Target, a ricin B lectin domain-containing protein from Streptomyces: MARIARTALTAAAGLAALLGGATTAHAEPNTTYFRFAAEHSGKCLTVAGGSLANGAAAVQSTCTTGDNQLFALKPAGQGHFMIQAKHSGRCLTTGADLNWKVQQKWCTSDLSTQRWRMVLVDMTTGLHQLRPVDQPAYCLTVPDYSTADGVQPGIGQCQNVSPQRWTATASVS

Starting minibinder: NKALEKIKEAKKYAIDNGLDDPETMKTLEKFEKLAEEKPEEFTESFLATIKAMVEASILPRKQ

Structure prediction before any mutation:
Amino acid sequence: MARIARTALTAAAGLAALLGGATTAHAEPNTTYFRFAAEHSGKCLTVAGGSLANGAAAVQSTCTTGDNQLFALKPAGQGHFMIQAKHSGRCLTTGADLNWKVQQKWCTSDLSTQRWRMVLVDMTTGLHQLRPVDQPAYCLTVPDYSTADGVQPGIGQCQNVSPQRWTATASVS
Amino acid sequence: NKALEKIKEAKKYAIDNGLDDPETMKTLEKFEKLAEEKPEEFTESFLATIKAMVEASILPRKQ
């Protein structure tokens, strides 16, 4: 009884798969994650500190390999999508109650405050605006052209300026 | 040219997998035209991202 359990993945499946031959388990589709880098700073959209907390801030920060800088874009109909952080499974949220700052919160598919549009503004380099559906003329914006880590974006009127232009880069895992 | 080749691959993938809704195809055709005219303006990172967005059924519309 003094065995060290290595991983649940290997121990749980060890008996059944070899005796039955073919299994009919459904494979989960791979989720594509995206990294978003602001044009003016080159820094990445990030859930601050890798926090798992409901209400943790989205910030710009130096790009890393961390899962708190990777986001799944979940279609929500009408060309809208939810932005789900890989590390926490929570969704980027904004709105008047948040003074239009951006936080991660538990995903709720019927909340317009968690729905976004992506507008392509430079076709050859893939620069996009991220627009909340409740304020469609407004863009996710790093304030004051700040290049500092930890600065929280809000929304500003879309003026096609570099703090509002984000490169989306796919990451396959 | 490499940009055009990559966009044609994404277009074929969309058709072969039933992801060829009219808005997606219109967007890919605009990318095709730009790649024919100005292939050097496409970054490798963005070309890979276009294919990934088609695969995930989230290709953004140009406004």

All structures and binding effects described here were predicted computationally, not measured in a laboratory.

## Trial 1: F31L/F46A

F31L/F46A tended to worsen predicted binding relative to the starting design. Binder Phe31 had packed on target Leu120 and Met123, and binder Phe46 along target Met123 to Gly126. The variant could not be placed confidently. Shrinking both rings probably cost packing, but their effects were not separated.

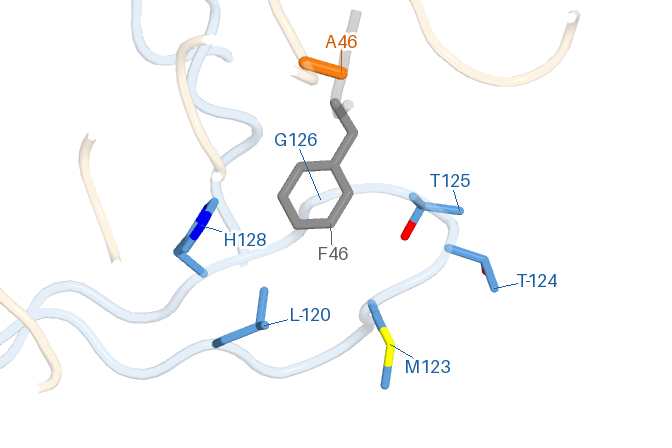
F46A beside target Met123 to Gly126, with the old side chain gray, the new one orange and target residues blue. These views use one predicted model apiece and draw its polar contacts as dashes; the text goes by what most predictions agree on, which may be fewer bonds.

## Trial 2: L34V/F46L

L34V/F46L, compared with the current lead, was predicted to reduce affinity. Binder Leu34, in helix 2, and Phe46, in helix 3, had both rested on target Met123. No reliable pose emerged; the smaller side chains, though still hydrophobic, may have fallen short of that loop.

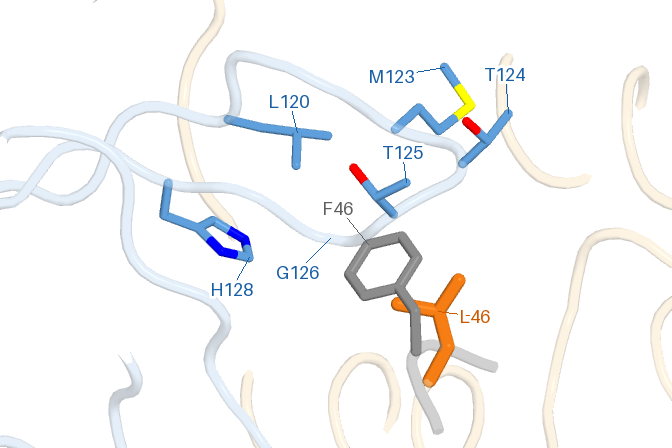
F46L beside target Leu120 and Met123 to Gly126.

## Trial 3: E41V/P60A

Against the target, the E41V/P60A variant performed worse in prediction than the current lead. In the binder's loops, Glu41 had packed on target Thr124 and made a backbone hydrogen bond to it, while Pro60 had lain against target Met118 and His128. The new placement was uncertain, and either substitution could have been responsible.

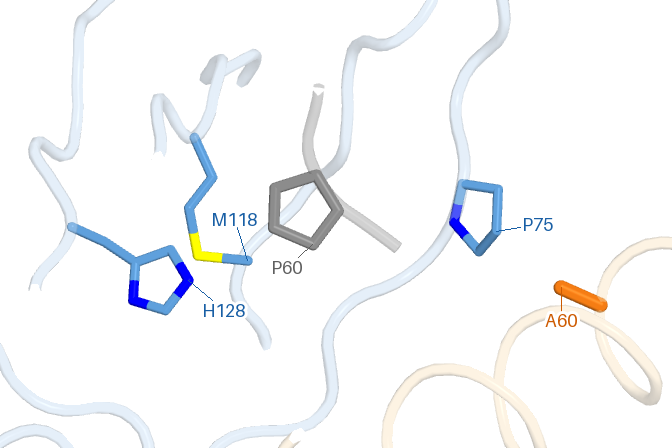
P60A, laid onto the earlier design's pose, with target Pro75, Met118 and His128.

## Trial 4: M53Q

The binder with M53Q was a far weaker predicted hit than the current lead. Its Met53, in helix 3, had packed on target Phe34 and Met118. Glutamine gave no dependable pose, perhaps because its polar amide suited this hydrophobic patch poorly despite a similar length.

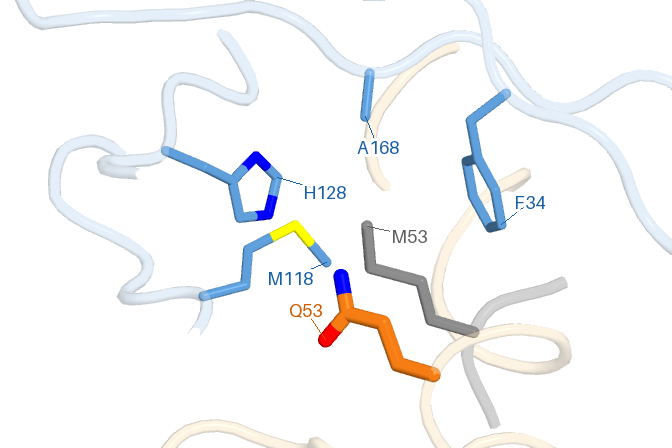
M53Q with target Phe34 and Met118.

## Trial 5: M53I

Next came M53I, which greatly worsened predicted binding. Isoleucine kept the position hydrophobic, yet no convincing fit to target Phe34 and Met118 appeared. Together with the glutamine result, this suggested that the site needed methionine's flexible, unbranched shape as well as its nonpolar character.

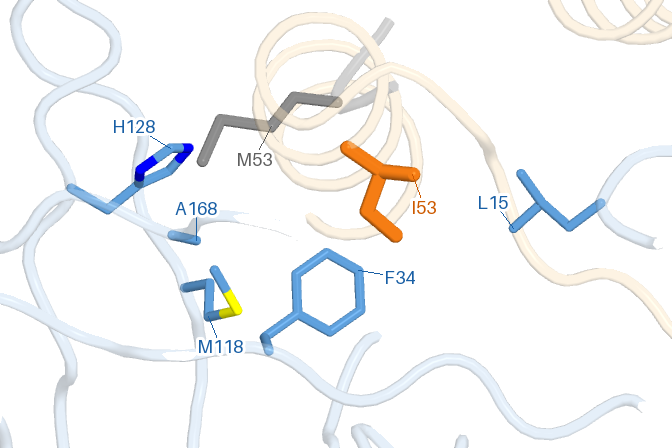
M53I with target Phe34, Met118 and His128.

## Trial 6: F46L

F46L alone was predicted to reduce affinity relative to the current lead. Leucine replaced the ring that had lain along target Met123 to Gly126, leaving the pose unresolved. The loss therefore did not require L34V; a smaller aliphatic group probably gave up surface contact without adding another interaction.

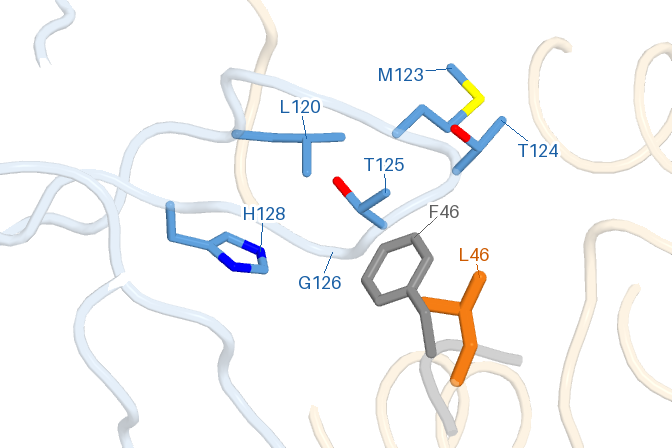
F46L with target Met123 to Gly126 and His128.

## Trial 7: K30M/R61V

The K30M/R61V variant performed worse in prediction than the current lead. Binder Lys30, in helix 2, had only grazed target Met123, and Arg61, in the binder's tail, had sat near the likewise positive target Arg117. Removing that repulsion might have helped, so the old contacts did not explain the result, and the new ones were uncertain.

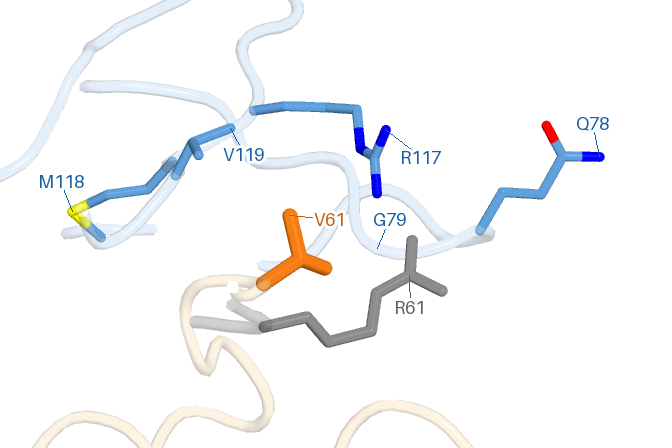
R61V with target Arg117, Met118 and Val119.

## Trial 8: K62N

The binder with K62N was a stronger predicted hit and became the current lead. Its tail residue Lys62 had packed on target Met123, whereas Asn62 held no steady contact, and binder Gln63 also left target Val119. These contacts did not explain the gain, though less positive charge near target Arg117 may have helped.

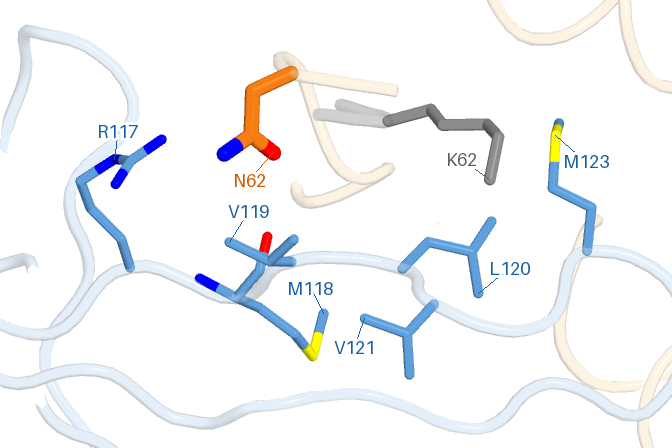
K62N with target Arg117 to Val121 and Met123.

## Trial 9: T49I

T49I followed, and sharply worsened predicted binding. Binder Thr49, in helix 3, had packed on target Phe34 and hydrogen-bonded to the backbone of target Ala168 and Ala170. Isoleucine, similarly branched but larger and without a hydroxyl, yielded no trustworthy pose. Lost hydrogen bonds or crowding were plausible causes.

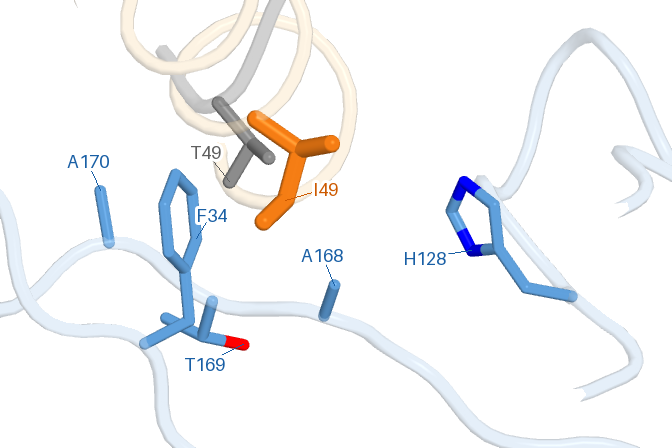
T49I, laid onto the earlier design's pose, with target Phe34 and Ala168 to Ala170.

## Trial 10: F31W

F31W, compared with the current lead, was predicted to reduce affinity greatly. Binder Phe31, in helix 2, had rested on target Leu120 and Met123, and the variant had no well-defined placement. Aromatic character was apparently not enough; the larger indole may not have fitted.

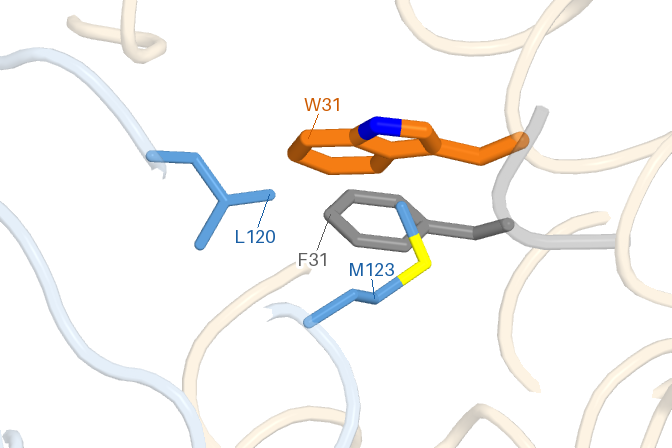
F31W with target Leu120 and Met123.

## Trial 11: K30I/T49N

Against the target, K30I/T49N performed far worse in prediction than the current lead. There, binder Lys30 had packed on target Met123, and binder Thr49 had bonded to the target backbone. Neither replacement could be located reliably. Asparagine, although polar, may have missed threonine's hydrogen-bond geometry, but K30I could also have contributed.

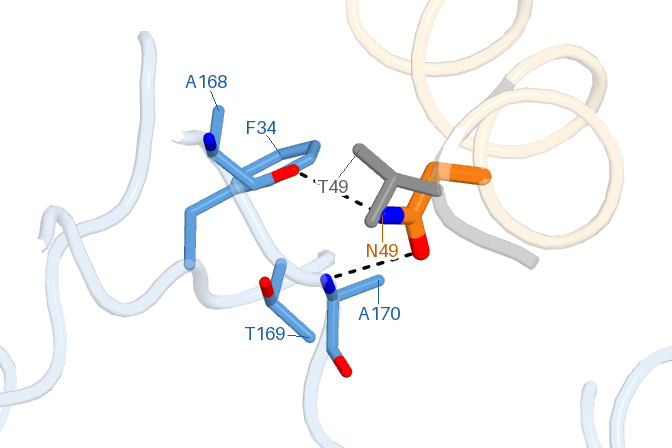
T49N with target Phe34 and Ala168 to Ala170.

## Trial 12: T43D/T49L

The binder with T43D/T49L was a far weaker predicted hit than the current lead. Its loop residue Thr43 had shared a backbone hydrogen bond with target Thr124 and packed on target Thr125. The pair added a charge there and removed the hydroxyl of binder Thr49, leaving no clear pose. The loss resembled that with T49I, although neither substitution was isolated.

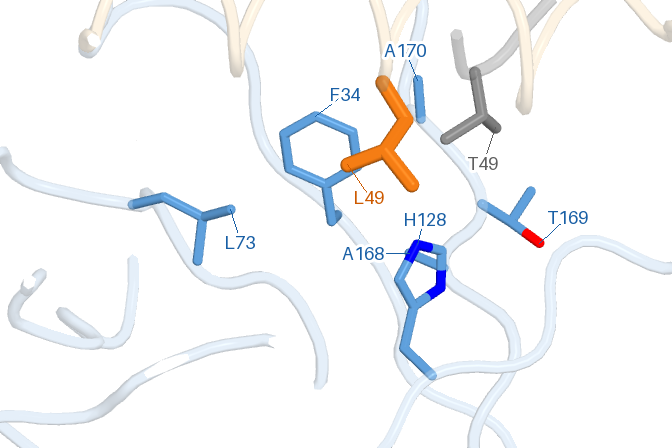
T49L with target Phe34, His128 and Ala168 to Ala170.

## Trial 13: E41H/A56L

Next came E41H/A56L, which improved predicted binding and joined K62N in the current lead. Binder Ala56, in helix 3, had only brushed target Thr32 and Pro75; leucine reached target Phe34. Binder His41 kept the packing on target Thr124 but not the backbone hydrogen bond.

Elsewhere, binder Phe42 and Thr43 released the target loop, binder Leu34 met target Thr124, and binder Pro60 and Gln63 met target Val119. Added hydrophobic packing may have outweighed the losses, but neither substitution could be credited alone.

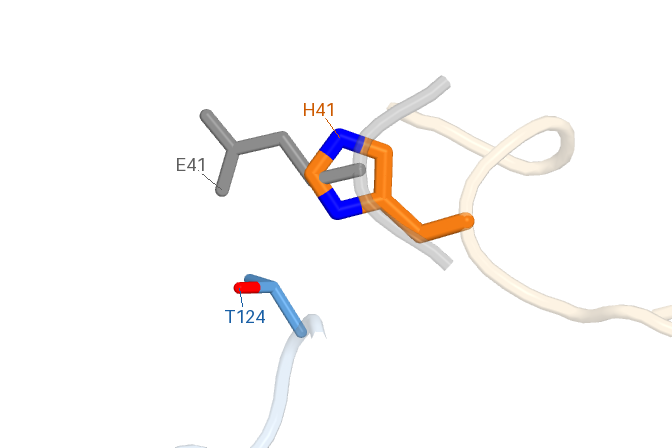
E41H with target Thr124.

## Trial 14: F31T/Q63Y

F31T/Q63Y was predicted to reduce affinity greatly relative to the current lead. Binder Thr31 still touched target Met123 but no longer Leu120. Binder Gln63 had packed on target Val119, whereas Tyr63 lay on target Leu120 and Met123, and binder positions 61 and 63 lost their backbone hydrogen bonds with target Leu120. New packing of binder Phe42 and Phe46 on target Met123 apparently did not compensate.

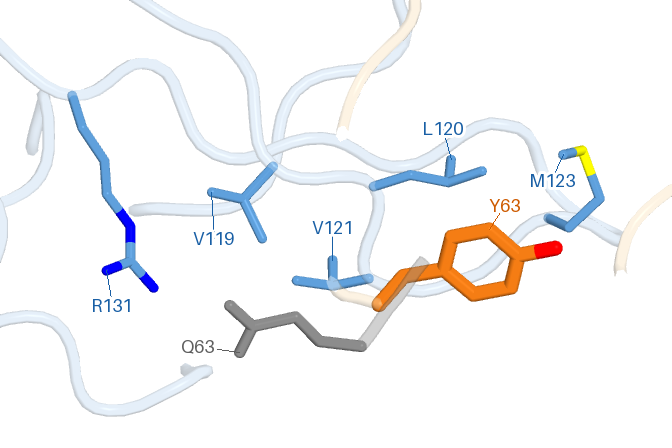
Q63Y with target Val119, Leu120 and Met123.

## Trial 15: Q63M

The Q63M variant performed worse in prediction than the current lead. Like tyrosine, methionine left target Val119 to pack on Leu120 and Met123. Binder positions 61 to 63 all lost hydrogen bonds to the target Leu120 backbone, including one that Asn62 had by then acquired; that asparagine also left target Met123. A more hydrophobic terminus seemed to pull the tail out of alignment with the strand.

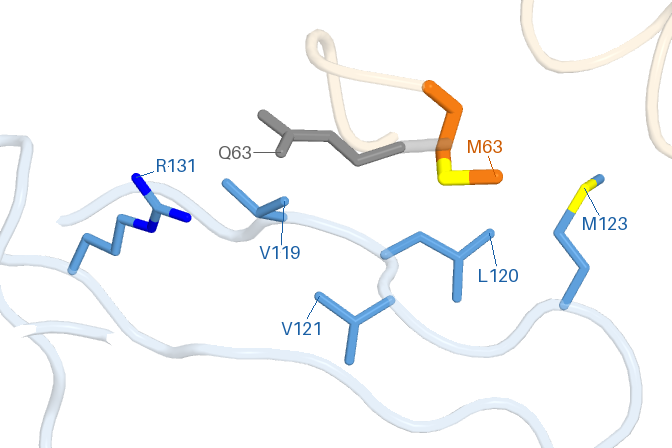
Q63M with target Val119, Leu120, Met123 and Arg131.

## Trial 16: A52Y/P60V

The binder with A52Y/P60V was a far weaker predicted hit than the current lead. Its Ala52, in helix 3, had sat against target Phe34, and its Pro60 against target Met118, Val119, Leu120 and His128. The new complex was poorly defined. Tyrosine may have crowded the helix face, valine may have loosened the tail, or both.

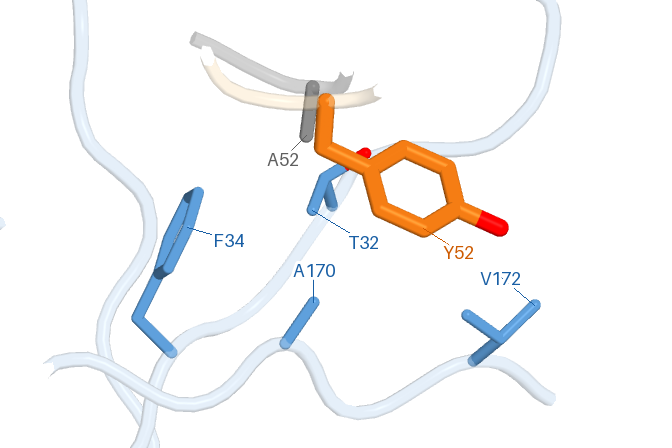
A52Y with target Thr32, Phe34, Ala170 and Val172.

## Trial 17: F46R

F46R followed, greatly improving predicted binding, and was carried forward. By this stage binder Phe46 had packed only on target Gly126. Arginine instead hydrogen-bonded to the backbone of target Met123 and Thr124. Binder Gln63 also gained a hydrogen bond to target Arg131, while binder Leu34 left target Thr124. A long hydrogen-bond donor probably suited the loop's carbonyls, which phenylalanine, leucine and alanine side chains could not satisfy.

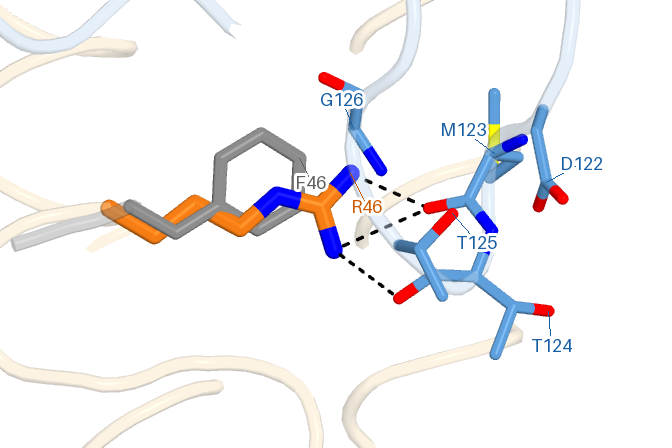
F46R with target Asp122 to Gly126.

## Trial 18: R46A

R46A, compared with the current lead, was predicted to reduce affinity greatly. Alanine lost the bonds to target Met123 and Thr124 and made no lasting contact. Binder Leu56 also lost target Pro75, and binder Asn62 lost target Leu120 and Met123, suggesting that arginine had steadied the wider interface.

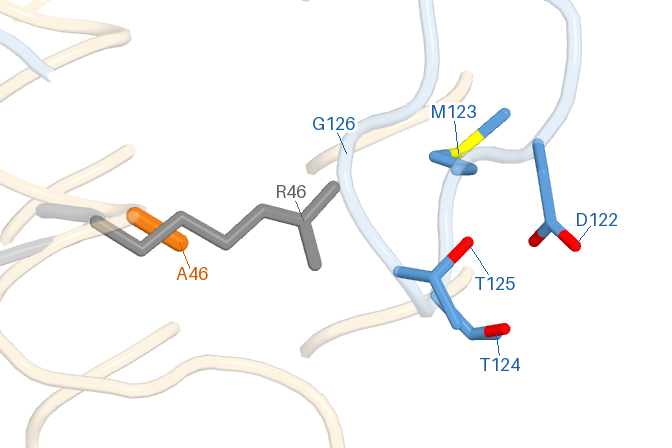
R46A with target Asp122 to Gly126.

## What the predictions favored

The best design came from trial 17 and carried E41H/F46R/A56L/K62N. It had a confidently modelled interface and far better predicted binding than the start.

Final sequence: NKALEKIKEAKKYAIDNGLDDPETMKTLEKFEKLAEEKPEHFTESRLATIKAMVELSILPRNQ

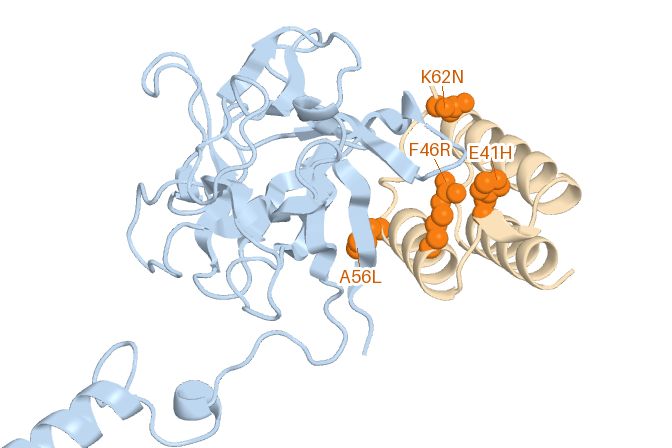
The whole final complex, with the target pale blue, the binder pale orange and side chains that differ from the start as orange spheres.

Around target Leu120 to Gly126, the predictions favored arginine at binder position 46, donating hydrogen bonds to the backbone, with hydrophobic packing from binder Phe31 and Leu34. Around target Phe34, they favored a binder helix presenting the small hydroxyl-bearing Thr49 and the flexible, nonpolar Met53. A small Ala52, a hydrophobic Leu56, a rigid Pro60 and His41 also belonged to the preferred binder, though each was tested only in a pair.

In the binder's tail, the predictions favored neutral, polar Asn62 and Gln63, with hydrogen bonds to the target Leu120 backbone. They disfavored small nonpolar residues at binder position 46, tryptophan at 31, glutamine or isoleucine at 53, a hydrophobic residue at 63, and every variant that replaced Thr49.